Engineer: The target is the bacterial transcriptional regulatory protein DegU.

Target sequence: MDRPIRIVLVDDHAVMRAALCSLLDARAEFSVVGEADNGREALAVAAKAAPDVVVMDINIPELNGIDATRQLCARFPHMKVIGLSVHTKGRMVSEMLDAGAMGYVPKSSAAQDLINAIRSVMAGNMYVSPEVLGDFVELRSRAAPGKSAFEKLTGREREVLQLLAEGNSTKEAAEKLCLSVPTIHTHRQHVMEKLGARSIADLVRYAIREGIISADC

Starting minibinder sequence: SSEIERMKAELSELELQLFRAGVRFYARALRRGDRREMRKVVRYMFRHASRKAWRAYRVAIRQL

Backbone model:
Amino acid sequence: MDRPIRIVLVDDHAVMRAALCSLLDARAEFSVVGEADNGREALAVAAKAAPDVVVMDINIPELNGIDATRQLCARFPHMKVIGLSVHTKGRMVSEMLDAGAMGYVPKSSAAQDLINAIRSVMAGNMYVSPEVLGDFVELRSRAAPGKSAFEKLTGREREVLQLLAEGNSTKEAAEKLCLSVPTIHTHRQHVMEKLGARSIADLVRYAIREGIISADC
Amino acid sequence: SSEIERMKAELSELELQLFRAGVRFYARALRRGDRREMRKVVRYMFRHASRKAWRAYRVAIRQL
Repeated sequence: MDRPIRIVLVDDHAVMRAALCSLLDARAEFSVVGEADNGREALAVAAKAAPDVVVMDINIPELNGIDATRQLCARFPHMKVIGLSVHTKGRMVSEMLDAGAMGYVPKSSAAQDLINAIRSVMAGNMYVSPEVLGDFVELRSRAAPGKSAFEKLTGREREVLQLLAEGNSTKEAAEKLCLSVPTIHTHRQHVMEKLGARSIADLVRYAIREGIISADC
Repeated sequence: SSEIERMKAELSELELQLFRAGVRFYARALRRGDRREMRKVVRYMFRHASRKAWRAYRVAIRQL
């Protein structure tokens, strides 16, 4: 008794989501059951749709794909997450997998890599695209690098950092996180102290450097 | 046209789906007179499509 694998697509570009939807829906094996254009919405859509697989872009607004993956995997341990991103090397692949993703496929890869990744994670196996596999293996065999933003800051602090770096006021950030303005000020102060930041401009530079947001509009 | 079909034949499956989605979004914006959305779709395709898909896309939208 085979039902289609139920998939949620998360990417902030509607053209890319439409392309991926067309690619996957051409196959009776798959069903796209939800879409999201930011990380906060991704959590809500995934909770509601209860998909088998979430295909998650890393660089998405409000809650980046690494932190969204961490929250999804903690809340829904059987839900499989596949990272789909322009990033092919280094810390981003490792951070996504450490967050609980079972697969990682670069957007530059052939469509067959994504399809293979979905099949592999549903079978309980990890899938790392051949394009990035060597760098991932090499990175994990070294001594641990210094602490990343994802280790220095709490999850809430990272969410606040991202929203502020994206140009939200403290009031707007409070509304989006359902927190009080004084609580946002407290988190901002802790972020500034932990990062040695003196201004919002310092926070923006840090967020870009660490891959929490993209410099690209 | 036969030029566009030739260009499409050179595209990978994902490149082709991105090309089709880009043309569809542009055509919809054109019908609605939404010039901001037209420019937004074109900018996205320029930045994110492969060179082959971008070339095919430009030819296709000129014919709309």

Analyst: Every structure and outcome here is a computed prediction, not a laboratory measurement.

Engineer: The first round is Y44W, in the binder's third helix. How does it fare?

Analyst: It ranks lower than the start. Tyr44 rests against the target's His13 and Val15. Tryptophan keeps both, reaches target Met16 and hydrogen-bonds to His13, but binder Leu18 loses its contact with Val15. The bigger ring may gain its contacts at a neighbor's expense.

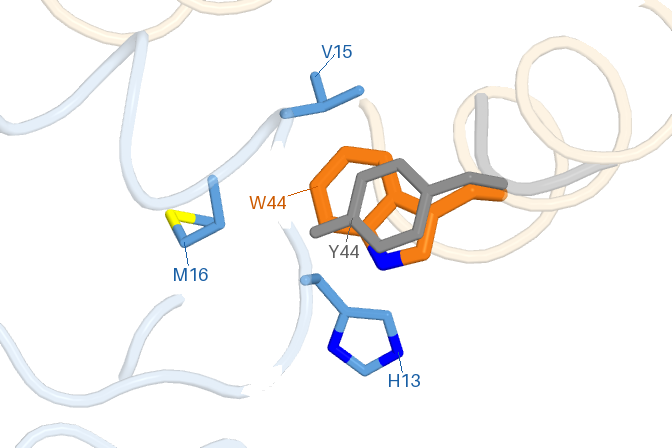
Y44W, with the old side chain in gray, the new one in orange, and target His13, Val15 and Met16 in blue. Here and below, any dashes link polar atoms that lie close in one sampled model; the description keeps to bonds found in a majority of the models.

Engineer: What about R47K, on the same helix?

Analyst: It ranks about the same, so the start remains the running best. Lysine preserves arginine's salt bridge to target Asp216 and adds a hydrogen bond to that residue's backbone. Either positive side chain seems to serve.

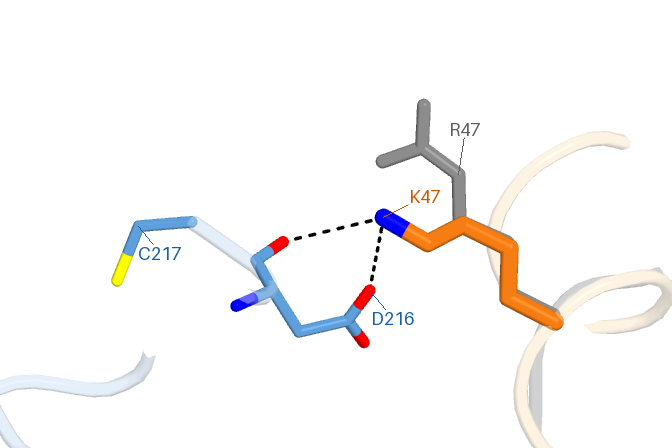
R47K beside target Asp216 and Cys217.

Engineer: And E13W, in the second helix?

Analyst: That ranks far lower. Binder Glu13 lies against target Leu23 and forms a salt bridge with Arg27. With tryptophan, the binder has no reliable predicted placement. Losing the charge pair is a plausible cause, though bulk could also matter.

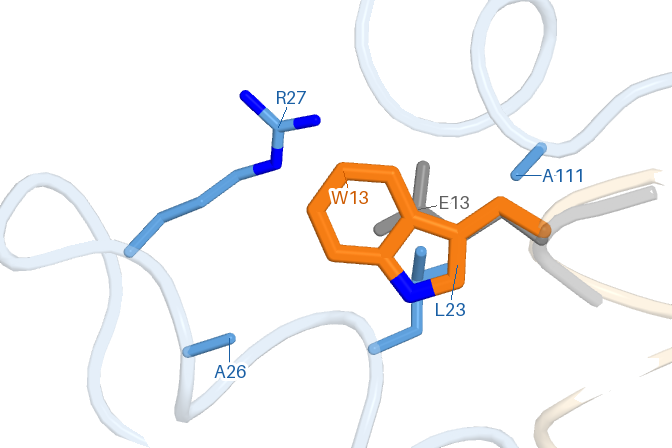
E13W with target Leu23, Ala26, Arg27 and Ala111.

Engineer: How does E13K compare with the running best?

Analyst: It also ranks far lower, and the binder's position is uncertain. Lysine has a flexible chain that could lie along target Leu23, but it puts a positive charge where glutamate pairs with Arg27, probably turning attraction into repulsion.

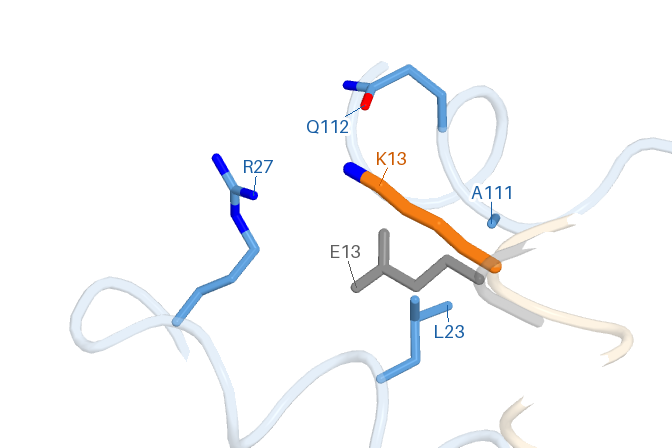
E13K with target Leu23, Arg27, Ala111 and Gln112.

Engineer: What does A21I do, further along the second helix?

Analyst: The design ranks far lower. The methyl group of binder Ala21 nestles against target Ala18 and Ala19, whereas isoleucine yields no dependable arrangement. The helices likely approach too closely here for a branched side chain.

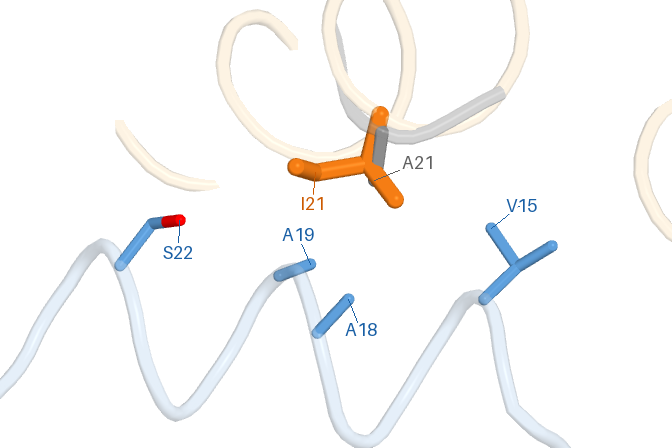
A21I with target Val15, Ala18, Ala19 and Ser22.

Engineer: And the mutation L14I, on that helix too?

Analyst: It ranks lower. Binder Leu14 only grazes the target's Leu20, Leu23, Lys107, Ser109 and Ala111, and isoleucine brushes all of those but Lys107. Such faint contacts explain little, though isoleucine's weaker preference for helices may contribute.

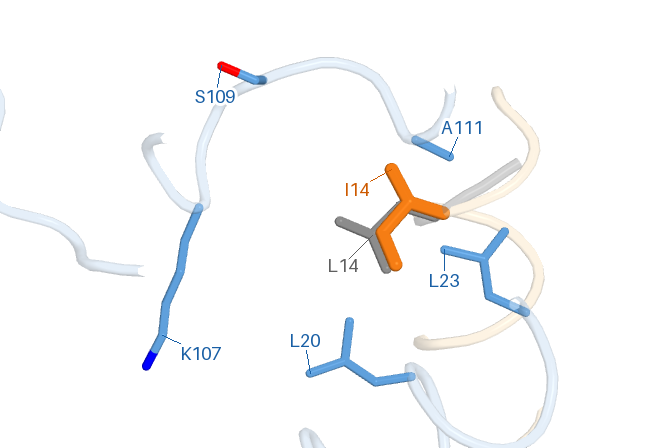
L14I among target Leu20, Leu23, Lys107, Ser109 and Ala111.

Engineer: Where does F25A land?

Analyst: Far lower in the ranking. Phe25, on the binder's second helix, covers target Ala14, Val15 and Ala18. Without the ring, the complex cannot be modelled with confidence, suggesting that these small nonpolar residues need a broad partner.

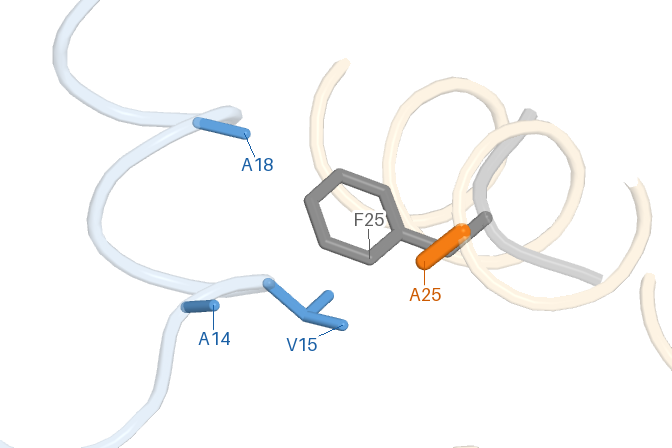
F25A with target Ala14, Val15 and Ala18.

Engineer: What happens with A21G?

Analyst: This ranks far lower, with no trustworthy placement. Glycine removes the methyl that meets target Ala18 and Ala19, and it tends to loosen helices. Taken with isoleucine, it points to a space suited to alanine's size.

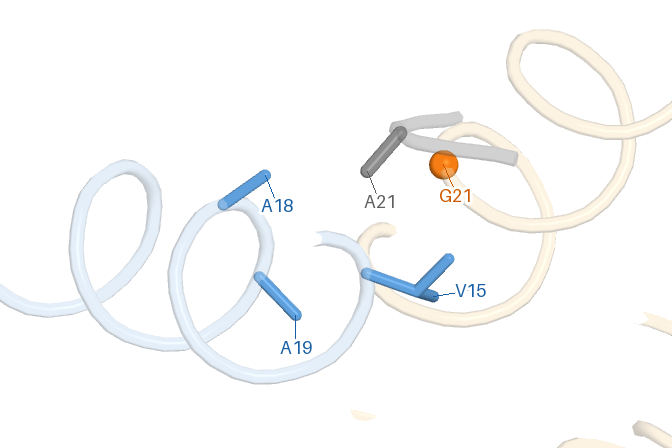
A21G with target Val15, Ala18 and Ala19.

Engineer: How about F46E, in the third helix?

Analyst: It ranks higher and becomes the running best. Neither side chain keeps a consistent contact with DegU, although binder Tyr44 now reaches target Met16. Glutamate may suit a water-facing position, or complement the binder's nearby positive charges, but the contacts don't settle the reason.

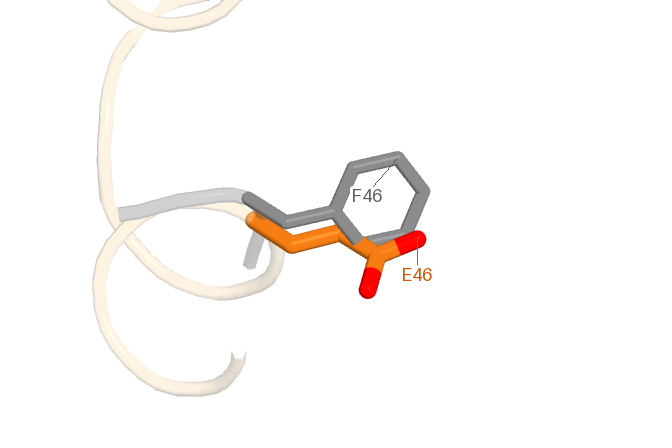
F46E, with no target residue near enough to draw.

Engineer: With Glu46 carried forward, what does E13F do?

Analyst: It ranks far lower, leaving the binder's placement unresolved. Phenylalanine could in principle pack against target Leu23, but cannot pair with Arg27. Tryptophan, lysine and phenylalanine all remove the negative charge, which is probably what matters.

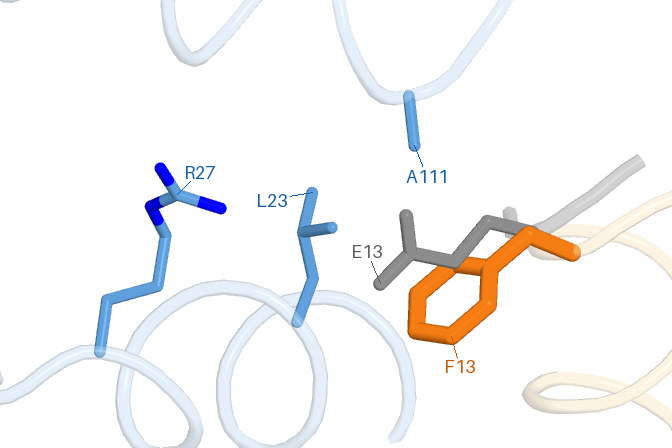
E13F with target Leu23, Arg27 and Ala111.

Engineer: And Q17V, one turn along the second helix?

Analyst: Valine ranks far lower. Binder Gln17 stretches across target Ala19, Ser22 and Leu23, while the variant has no convincing modelled fit. Valine is shorter and branches beside the backbone, so it may fail to span that surface.

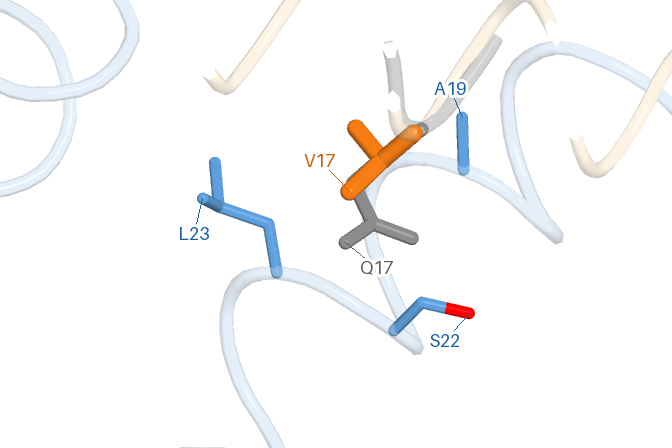
Q17V with target Ala19, Ser22 and Leu23.

Engineer: What comes of K8E, in the first helix?

Analyst: The ranking is essentially unchanged, so the binder keeps Lys8. Neither residue engages the target steadily, which may be why reversing the charge makes so little difference.

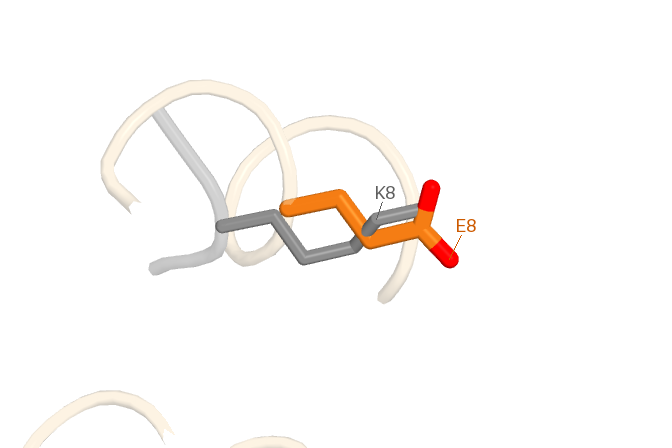
K8E, with no target residue close enough to show.

Engineer: Back on the second helix, how does L18Y do?

Analyst: It ranks far lower. Binder Leu18 sits against target Val15, Met16 and Ala19, and tyrosine leaves the docking in doubt. Its long ring and polar hydroxyl probably fit poorly into this nonpolar patch.

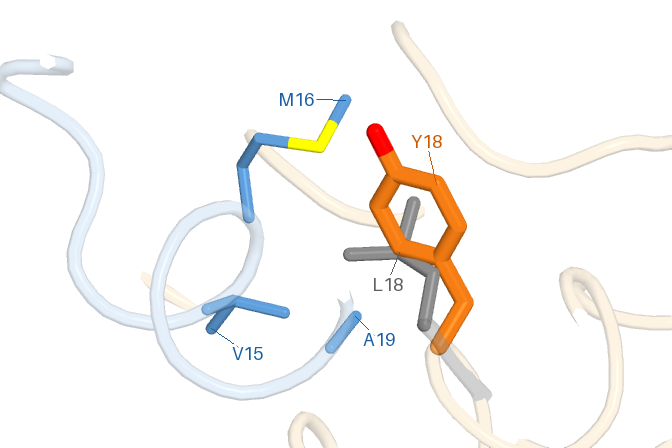
L18Y with target Val15, Met16 and Ala19.

Engineer: And L18I?

Analyst: That ranks higher, and Ile18 joins Glu46 in the running best. Isoleucine retains target Met16 and Ala19 but gives up Val15. Binder Ala21 also loses target Ala19, and binder Tyr44 loses target Met16. Those losses don't explain the gain; perhaps isoleucine's shape fits better while keeping leucine's size and nonpolar character.

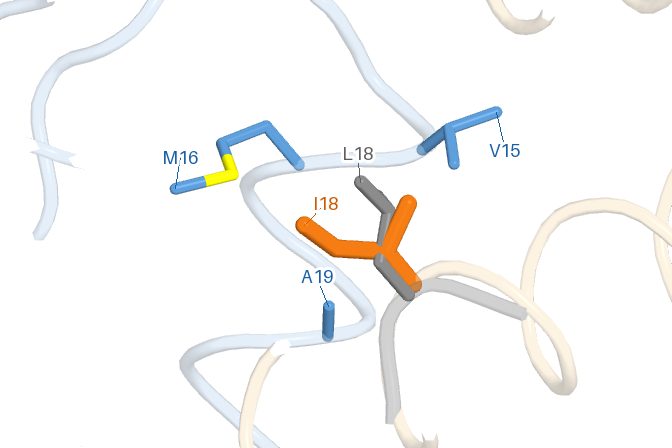
L18I with target Val15, Met16 and Ala19.

Engineer: From that design, what about V41W, in the third helix?

Analyst: The variant ranks far lower. Binder Val41 just skims target Val15, and tryptophan presses against it more fully. The added contact doesn't account for the drop, but so large a ring could disturb how the binder's helices sit together.

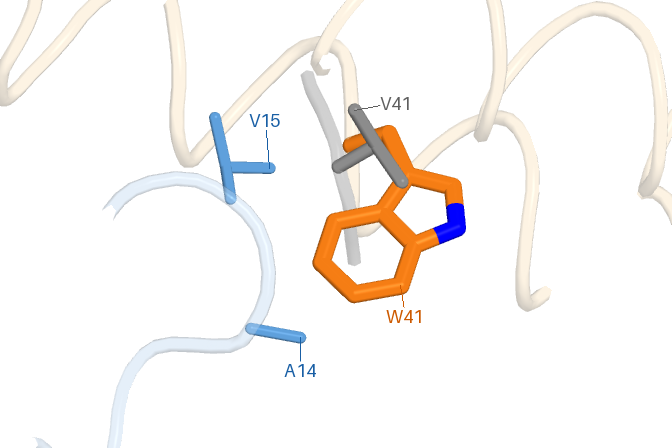
V41W beside target Ala14 and Val15.

Engineer: How does H48E fare, on the same helix?

Analyst: It ranks lower, so histidine stays. In the running best, binder His48 leans on target His13. Glutamate loses that contact and makes only a glancing one with target Val86, suggesting that the ring supplies useful packing.

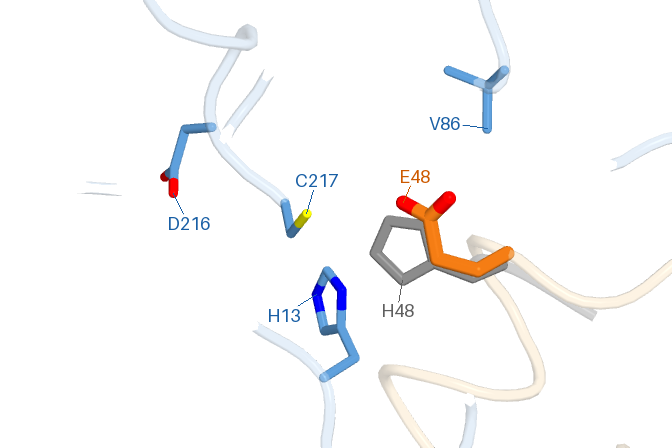
H48E with target His13, Val86, Asp216 and Cys217.

Engineer: Which design is best overall?

Analyst: The one carrying F46E and L18I, which ranks far higher than the start and has a confidently predicted interface.

Its sequence: SSEIERMKAELSELELQIFRAGVRFYARALRRGDRREMRKVVRYMERHASRKAWRAYRVAIRQL

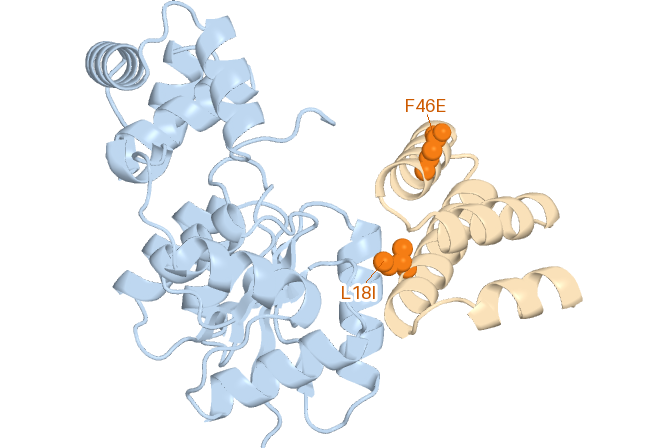
The whole final complex, with the target in pale blue, the binder in pale orange and the side chains changed by L18I and F46E as orange spheres.

Engineer: So what does DegU want from a binder?

Analyst: The predictions favor a second helix fitted closely to the target's largely nonpolar stretch from Ala14 to Leu23. At one end, binder Glu13 supplies a negative charge for target Arg27 and touches Leu23 and Ala111. In the middle, the binder's long Gln17 meets target Ala19 and Ser22, and its aliphatic Ile18 meets Met16 and Ala19. Binder position 21 does best as alanine among the residues tried, and the broad ring of Phe25 covers target Ala14, Val15 and Ala18.

On the third helix, they favor Tyr44 against target His13 and Val15, His48 against that same histidine, and glutamate over phenylalanine at position 46, outside the contact surface. Arginine and lysine do about equally well at 47.

They disfavor removing the charge at binder position 13, shortening 17 to valine, dropping the ring at 25 or 48, and placing isoleucine at 14 or glycine at 21. They also disfavor extra bulk at 18, 21, 41 and 44, even where the larger side chain touches more of the target.